# Side-chain changes in an antibody Fv against a cupin protein

The target is a cupin type-2 domain-containing protein from Verrucomicrobiota: MSFLNLEQLPFVGMSYEFAGEKQGAPFSAYIVTAKPGQGPPLHTHPYVEVAFTLEGCATITVGEETHEVNDGGIVVIPANTPHRFVNTGDATLRQIGIHASPRFIQTNLA

The starting binder is an antibody Fv: VH: QVQLVQSGAEVKKPGASVKVSCKAFGYTFTDNAIHWVRQAPGQGLEWVGWIEPEYGITRYAQKFQGRVTMTRDTSISTAYMELSRLRSDDTAVYYCARASEELFNALDSWGQGTMVTVSS VL: DIQMTQSPSSVSASVGDRVTIACQASQYVNRRVNWYQQRPGKAPQLLIYKASNLNSGVPSRFSGSGSGTDFTLTINSLQPEDFATYYCQQKYSSTSTFGGGTKLEIK

Modelled complex:
């Protein structure tokens, strides 16, 4: 049993990284704390990702579709599907991105 | 104490542009978005847009797209709103307001307002 | 843009009365609604944020409630200083909108 605090996780770019392989978990997660205008480039994963928007609003692209997501929005991103988001609100975006893999694997397309 | 101080009243002719300033005091200017809200005489509040001052990210109400530009100068903690191609129905008091992150970006501090009069 | 419909547009009431003001969003806004008070000739002041939280210094006779699309501001036991115009605001989307306002007048 492990008790952790977010600040004990690596912080890279706009996210804390929960690497499941390091914690004995079958998944990984990004805990996103993105400032207005922040977001990753277009990319893919060889596994499903589910993004939960907890606070704020973002514009998310999945495949060829682009939508605004807000508090409580859930987006399921199929494996090998190009996607990105950007914080398009005036406040810090808080999101959890659950990756269906104990390791982070990312292919940037830009 | 948070304080927002706006530029003085303006009188403009139709077709002109106006640029209103909003100087921030008592907090770190780049920490919070600045919203612009107008109020025509005897009318309610109308949201114009916001600017996030660190990176200059903006969003505008659909009604003002193409006519409003919001900018800032972080070296003097000042936000600006410029409205172009003025019409008589743009006559209003224009307020700036700070979005407080602690209060989930509610507008907790307001400037005194700037009267813009558009008349021929 | 999300529309905010506020009712009534005006209300006449006496000191000591209980007044309820309604605000309806054209679509789901969670609890992202704020309430502002504006006295004549003054800038608006924040009363309530995130539907039900009182801003610092706001008297406990003010309360807010609601979620989704339907929101209310309630003032219990009106005081003379409460005669003002009240506005709701949604802060759910990347743009924002105010309600049309409710003018509270002394009877």
């Amino acid at each position: 049993m492990s008790f952790l605090n977010l600040e004990q996780l690596p912080f890279v770019g706009m996210s804390y990284e929960f690497a499941g392989e390091k914690q004995g978990a079958p998944f990984s997660a990004y805990i996103v704390t993105a400032k207005p205008g922040q977001g990753p480039p277009l990319h893919t994963h060889p596994y499903v990702e589910v993004a939960f928007t907890l606070e704020g609003c973002a514009t998310i692209t999945v495949g060829e579709e682009t939508h605004e997501v807000n508090d409580g929005g859930i987006v399921v991103i199929p494996a090998n599907t190009p996607h990105r988001f950007v914080n398009t609100g005036d406040a810090t975006l808080r999101q959890i991105g659950i990756h269906a893999s104990p390791r982070f694997i990312q292919t940037n397309l830009a | 104490q948070v304080q927002l101080v706006q530029s003085g009243a303006e009188v403009k002719k139709p077709g002109a542009s106006v640029k209103v300033s909003c100087k921030a005091f008592g907090y770190t200017f780049t920490d919070n978005a600045i919203h612009w809200v107008r109020q025509a005489p005897g009318q309610g509040l109308e949201w114009v847009g916001w600017i996030e001052p660190e990176y200059g990210i903006t969003r505008y109400a659909q009604k003002f797209q193409g006519r409003v530009t919001m900018t800032r100068d972080t070296s003097i903690s000042t936000a600006y709103m410029e409205l172009s191609r003025l019409r008589s129905d743009d006559t209003a008091v224009y307020y700036c307001a700070r979005a407080s992150e602690e209060l989930f970006n509610a507008l907790d501090s307001w400037g005194q307002g700037t009267m813009v009069t558009v008349s021929s | 843009d999300i529309q905010m419909t506020q009712s009534p547009s005006s209300v006449s009431a006496s000191v000591g009365d209980r007044v309820t003001i309604a605000c309806q969003a054209s679509q789901y806004v969670n609890r992202r609604v704020n309430w502002y008070q504006q006295r004549p000739g003054k800038a608006p002041q924040l009363l309530i944020y995130k539907a039900s939280n009182l801003n610092s210094g706001v008297p406990s006779r003010f309360s807010g409630s609601g979620s989704g699309t339907d929101f209310t501001l309630t003032i219990n036991s009106l005081q003379p200083e409460d005669f003002a115009t009240y506005y709701c605001q949604q802060k759910y989307s990347s743009t924002s909108t105010f309600g049309g306002g409710t003018k509270l007048e002394i009877k």

The site on the target combines loop residues (Lys35 to Gly37, Asp71, and Thr88 to Thr92) with strand residues (Leu54, Glu55, Cys57, Glu68 and Asn70). At the start, VH faces the loops around Pro36 and Asp90, while VL meets Glu68, Asn70 and Asp71 and also reaches Asp90.

Binder residues are marked VH or VL, and unmarked residues belong to the target. Numbering runs sequentially along each chain, not by an antibody scheme. All structures and binding effects here are computed, not measured. Each step is compared with the working design, the best variant so far.

## The Asp90 loop, Asp71 and their neighbours

Step 1, VH Trp50Val, is predicted to be far worse than the starting design. In CDR-H2, the tryptophan lies against the target's Thr88, Gly89 and Asp90. With valine, the complex cannot be modelled reliably. A small branched side chain probably cannot replace the broad ring covering this loop.

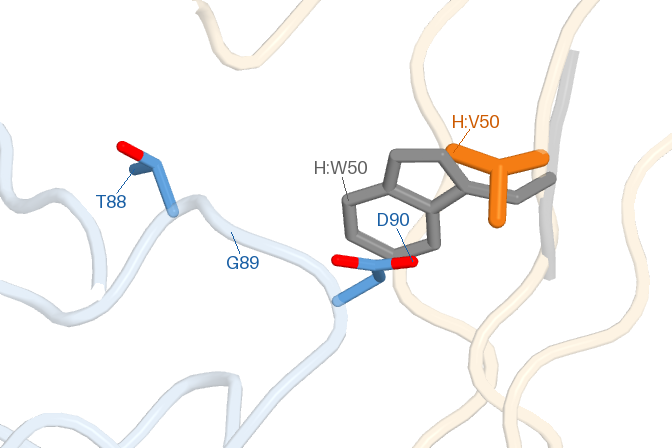
VH Trp50Val beside Thr88, Gly89 and Asp90, with the old side chain gray, the new one orange and target residues blue. In every panel, a dashed line is a polar contact in that particular model; the text counts only contacts that most of the models share.

In step 2, VL Arg32Tyr appears to compromise predicted binding severely. The CDR-L1 arginine rests against Asp71 and forms a salt bridge with it. The tyrosine variant yields no trustworthy structure, so the lost charge pairing is only a plausible cause.

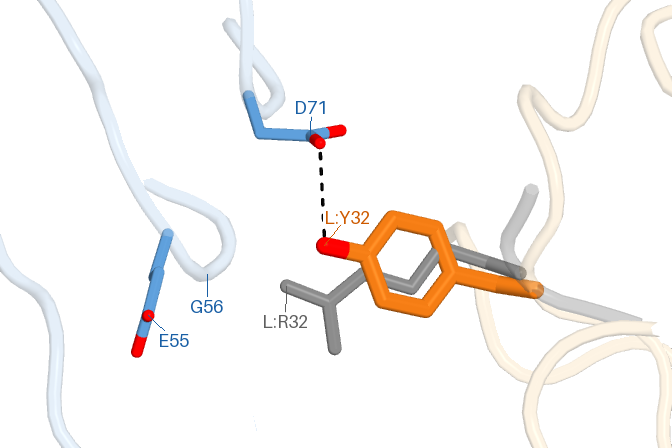
VL Arg32Tyr with target residues Glu55, Gly56 and Asp71.

With VH Glu52Val, step 3, predicted binding improves. The CDR-H2 glutamate contacts Pro36, whereas valine fits against both Pro36 and Asp90. A nonpolar group suits the proline ring, and removing a negative charge near Asp90 may also help. The working design takes up this change.

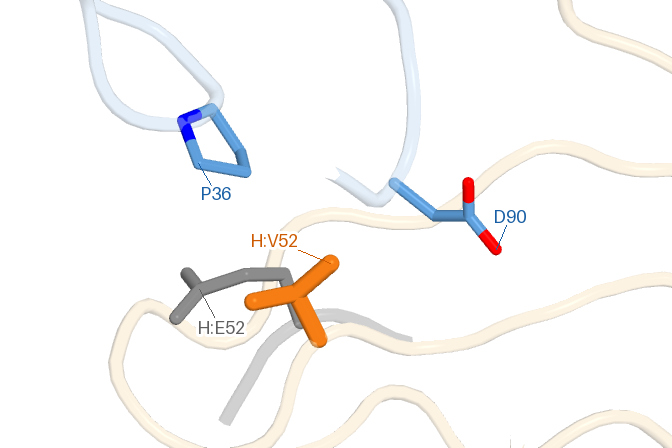
VH Glu52Val with target residues Pro36 and Asp90.

For step 4, VH Trp50Ser + VL Tyr28Asn + VL Arg32Lys, the computed outlook is strongly negative. Serine loses the tryptophan's hold on Gly89 and Asp90, and asparagine loses the tyrosine's faint contact with Asp71, though lysine keeps the salt bridge there. Hydrogen bonds from VH Glu101 to Thr92 and VH Asn105 to Asp90 also disappear. Step 1 makes the missing tryptophan a suspect, but the changes are not separated here.

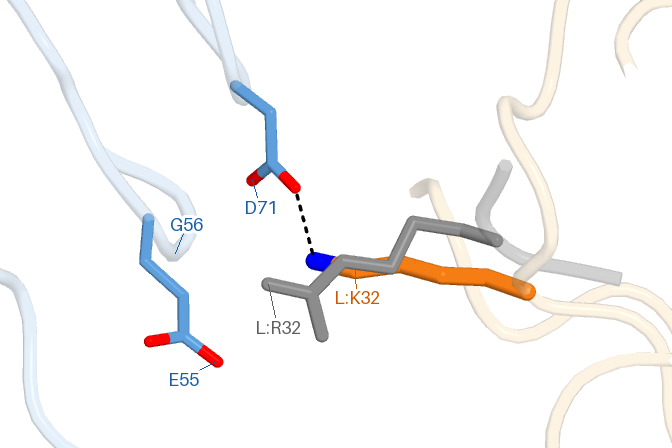
VL Arg32Lys with target residues Glu55, Gly56 and Asp71.

Step 5, VH Ala99Leu, is predicted to outperform the working design. This CDR-H3 alanine only grazes Asp90, and leucine only grazes Asp90 and Ala91, so direct contact explains little. Elsewhere, VH Glu101 gains contact with Ala91 and a hydrogen bond to the Thr92 backbone, and VL Asn30 bonds to Asp71, while VH Asn105 and VL Tyr92 lose hydrogen bonds. Leucine may act by settling the surrounding loops. It is carried forward alongside VH Val52.

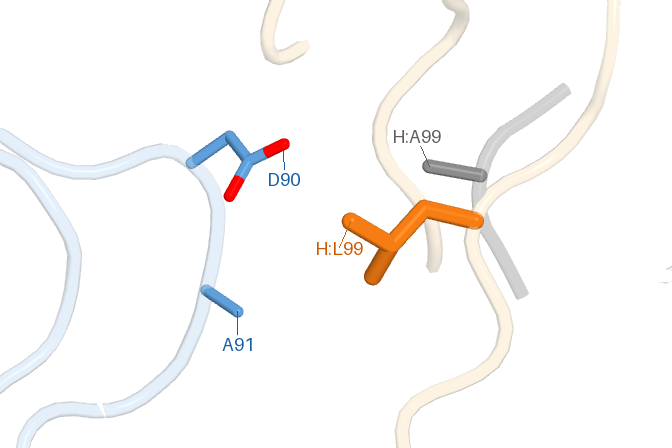
VH Ala99Leu with target residues Asp90 and Ala91.

## The light chain at Asn70 and Asp71

Compared with the working design, step 6, VL Arg32Met, is predicted to be worse. Methionine still lies against Asp71 but cannot form arginine's salt bridge. This suggests that a long side chain is not enough without the charge.

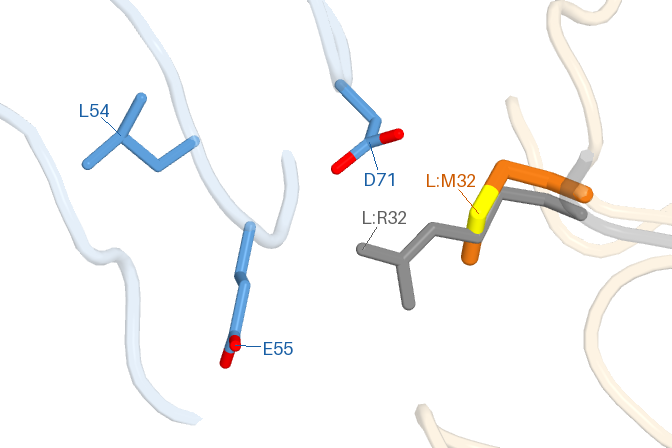
VL Arg32Met with target residues Leu54, Glu55 and Asp71.

In step 7, VL Tyr92Phe appears neutral in the model. Both rings sit against Asn70 and Asp71 from CDR-L3, and the phenylalanine's backbone also hydrogen-bonds to Asn70. The hydroxyl seems dispensable, but with no clear gain the working design stays as it is.

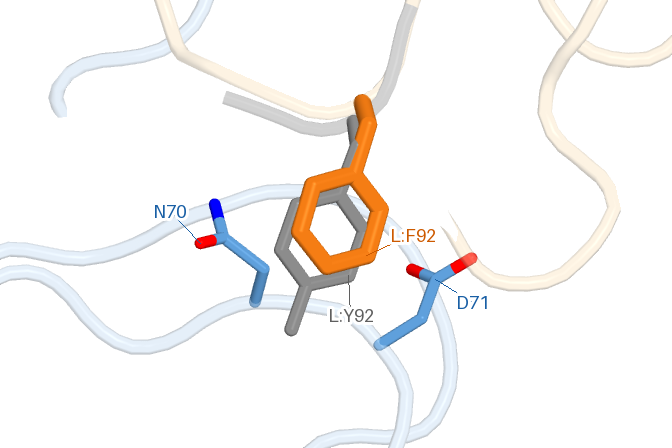
VL Tyr92Phe with target residues Asn70 and Asp71.

## Around Thr92, Glu68 and Pro36

Predicted binding is impaired by VH Glu101Ile in step 8. The CDR-H3 glutamate nestles against Ala91 and Thr92, hydrogen-bonding to both the side chain and the backbone of the threonine. Isoleucine has no polar group to do this and keeps no lasting contact, which probably accounts for the loss.

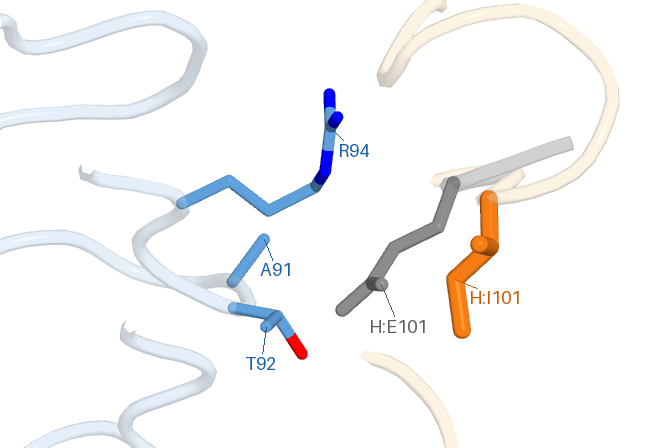
VH Glu101Ile with target residues Ala91, Thr92 and Arg94.

Step 9 combines VH Tyr55Met + VL Arg32Tyr + VL Ser94Glu, and its computed outlook is negative. Methionine, like the tyrosine it replaces, only brushes Pro36. VL Tyr32 can be modelled this time, offering Asp71 a hydrogen bond in place of the salt bridge. VL Glu94 adds contacts with Cys57 and Thr88 but puts a negative charge near Glu68, the serine's hydrogen-bond partner. Either electrostatic cost could outweigh the gains, which include a salt bridge from VH Glu54 to Lys35.

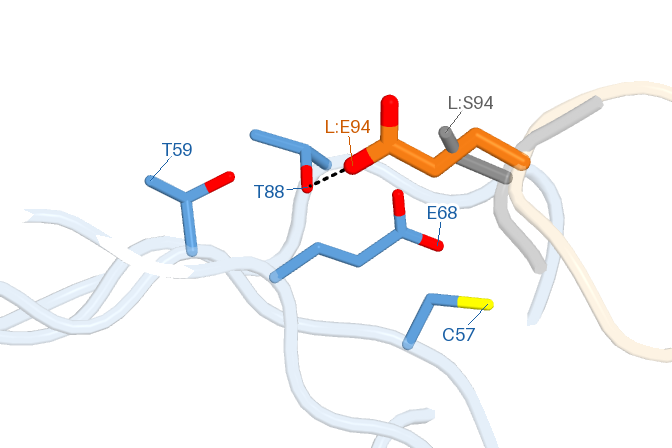
VL Ser94Glu with target residues Cys57, Thr59, Glu68 and Thr88.

Step 10, VH Ile57Tyr, roughly matches the working design in the prediction. The CDR-H2 isoleucine touches Pro36, and tyrosine extends that contact to Gly37. Covering more of this loop brings no evident benefit, so isoleucine stays.

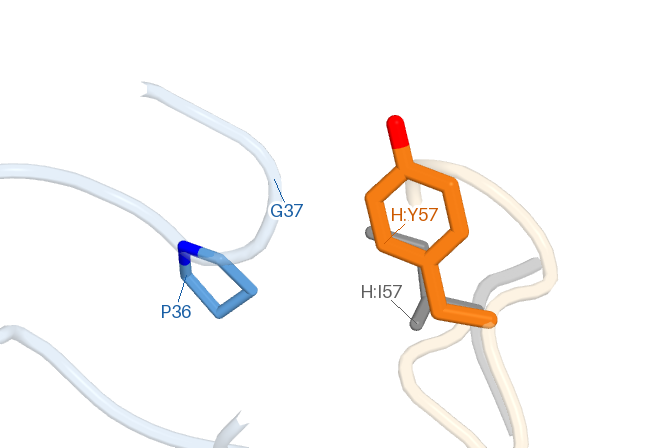
VH Ile57Tyr with target residues Pro36 and Gly37.

## Contacts from Asp90 to Thr92 and from Asn70 to Asp71

Against the working design, step 11, VH Ala33Tyr, is predicted to be far worse. The CDR-H1 alanine sits directly against Asp90, which also engages VH His35, VH Trp50 and VL Lys91. No dependable arrangement of the complex emerges with tyrosine, perhaps because the ring has no room in this cluster.

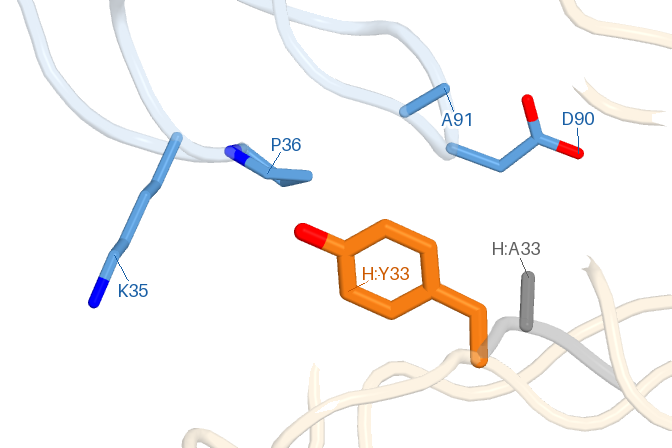
VH Ala33Tyr with target residues Lys35, Pro36, Asp90 and Ala91.

In step 12, VL Tyr92Asn appears to weaken modelled binding. Asparagine hydrogen-bonds to Asn70 but gives up the ring's packing against Asn70 and Asp71. New hydrogen bonds from VL Arg32 and VL Ser93 do not make up the difference. Taken with step 7, this points to the aromatic surface as the useful feature.

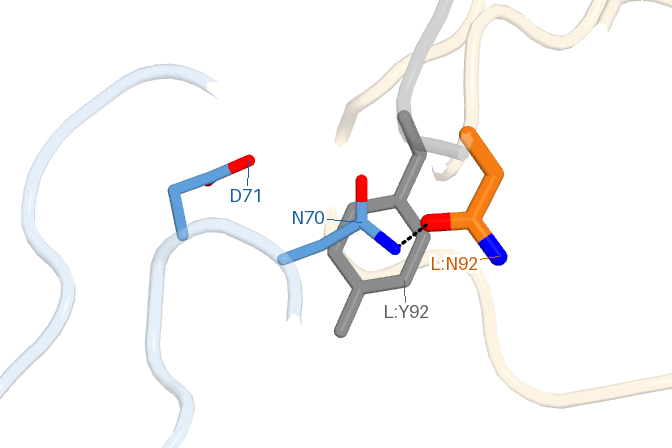
VL Tyr92Asn with target residues Asn70 and Asp71.

Predicted binding is preserved under VL Arg32Lys in step 13. Lysine keeps arginine's packing and salt bridge with Asp71 and also pairs with Glu55. Since methionine and tyrosine both fall short, positive charge seems to be what matters, and lysine is unlikely to explain the drop in step 4. The working design retains arginine.

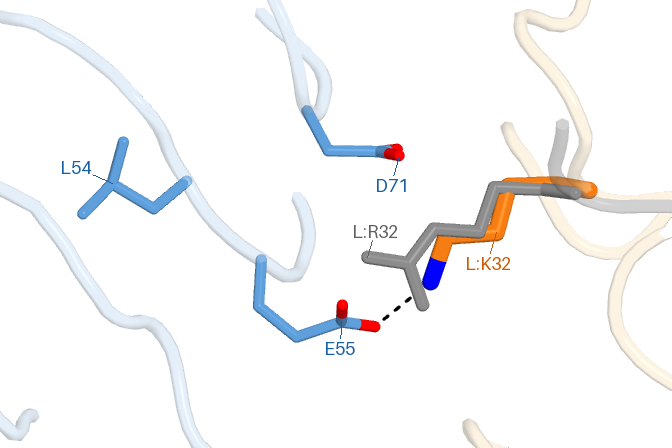
VL Arg32Lys with target residues Leu54, Glu55 and Asp71.

For step 14, VH Glu101Tyr, the expected effect on binding is negative. Tyrosine leans on Arg94 and hydrogen-bonds to it, but abandons the glutamate's contacts with Ala91 and Thr92. As in step 8, leaving Thr92 seems costly, even with a new partner available.

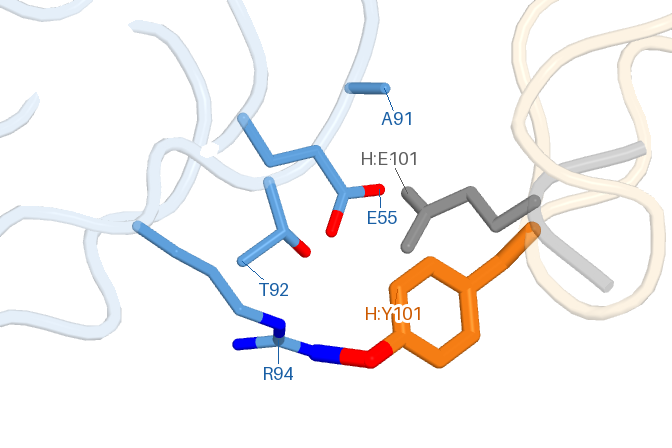
VH Glu101Tyr with target residues Glu55, Ala91, Thr92 and Arg94.

## CDR-H2 and the CDR3 loops

Step 15, VH Tyr55Asn + VL Tyr92Phe + VL Ser93Thr, is predicted to outperform the working design. Where VH Tyr55 only skims Lys35 and Pro36, asparagine hydrogen-bonds to the Pro36 backbone. Nearby, VH Glu54 gains a salt bridge to Lys35, although VH Ile57 loses touch with Pro36. Phenylalanine maintains the packing on Asn70 and Asp71, threonine stays as peripheral as the serine it replaces, and VL Ser94 gains contact with Cys57. The new CDR-H2 bonds are a plausible source of the gain, but no variant tests the asparagine alone. All three changes enter the working design.

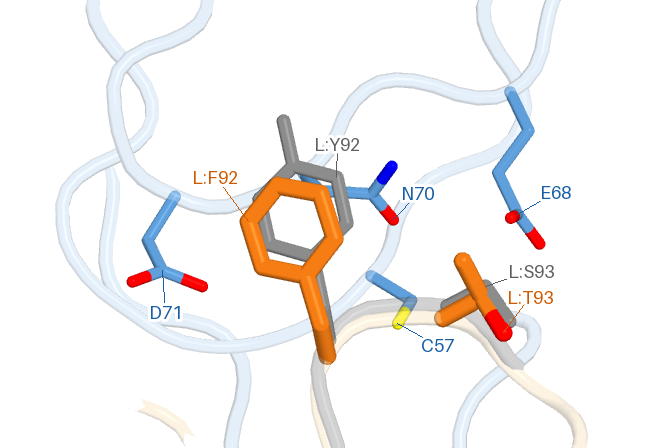
VL Tyr92Phe + VL Ser93Thr with target residues Cys57, Glu68, Asn70 and Asp71.

Step 16, VH Asn55Tyr + VH Glu101Asp + VL Thr93Asp, is computed to be far worse than the working design. The hydrogen bond to the Pro36 backbone goes, as does the salt bridge from VH Glu54 to Lys35. VH Asp101 keeps glutamate's charge but, one carbon shorter, hardly reaches Ala91 and Thr92. VL Asp93 makes only glancing contacts and brings another acid toward an acidic surface. Any of these could contribute, and none is kept.

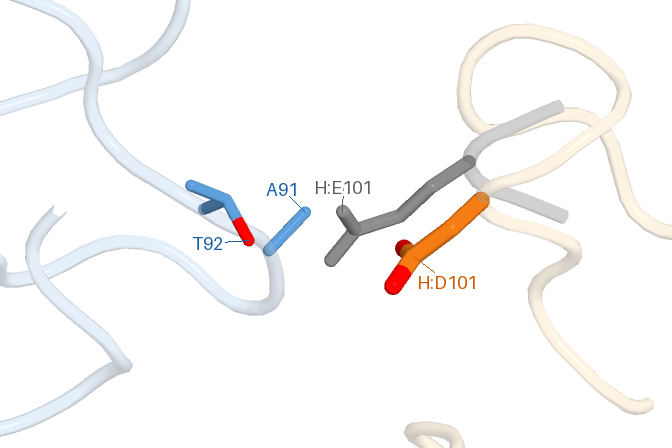
VH Glu101Asp with target residues Ala91 and Thr92.

## The whole interface

The best design overall comes from step 15: VH: QVQLVQSGAEVKKPGASVKVSCKAFGYTFTDNAIHWVRQAPGQGLEWVGWIVPENGITRYAQKFQGRVTMTRDTSISTAYMELSRLRSDDTAVYYCARLSEELFNALDSWGQGTMVTVSS VL: DIQMTQSPSSVSASVGDRVTIACQASQYVNRRVNWYQQRPGKAPQLLIYKASNLNSGVPSRFSGSGSGTDFTLTINSLQPEDFATYYCQQKFTSTSTFGGGTKLEIK

It carries VH Glu52Val + VH Tyr55Asn + VH Ala99Leu + VL Tyr92Phe + VL Ser93Thr. It is predicted to be far better than the start, and its interface is modelled with confidence.

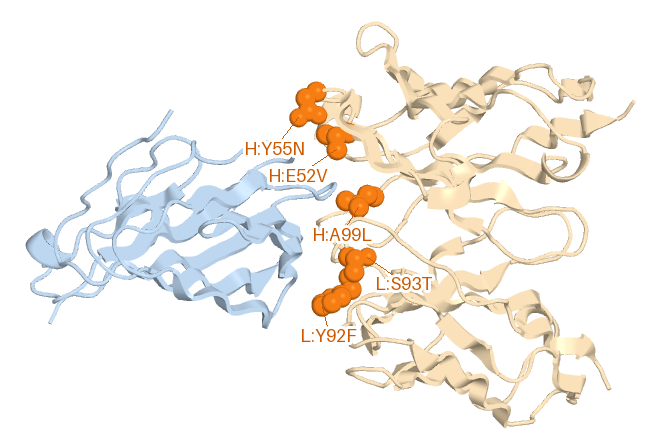
The final complex, with the target pale blue, the binder pale orange and the side chains that differ from the start as orange spheres.

The predictions favor a binder that closely surrounds the target's Asp90, with a broad tryptophan at VH 50, a small alanine at VH 33 and a nonpolar valine at VH 52. VH His35 and VL Lys91 supply a hydrogen bond and a salt bridge there, though neither is varied. Leucine is preferred to alanine at VH 99, perhaps for indirect reasons.

Around that centre, they favor glutamate at VH 101 to reach Thr92, arginine or lysine at VL 32 to pair with Asp71, and an aromatic ring at VL 92 over Asn70 and Asp71. Asparagine at VH 55 is supported only in combination, while VH 57 accepts either isoleucine or tyrosine.

The predictions argue against shrinking VH 50, crowding VH 33, neutralizing VL 32, removing the ring at VL 92 or giving up the hydrogen bonds to Thr92. More tentatively, they also discourage new acidic side chains at VL 93 and VL 94, near the target's Glu68.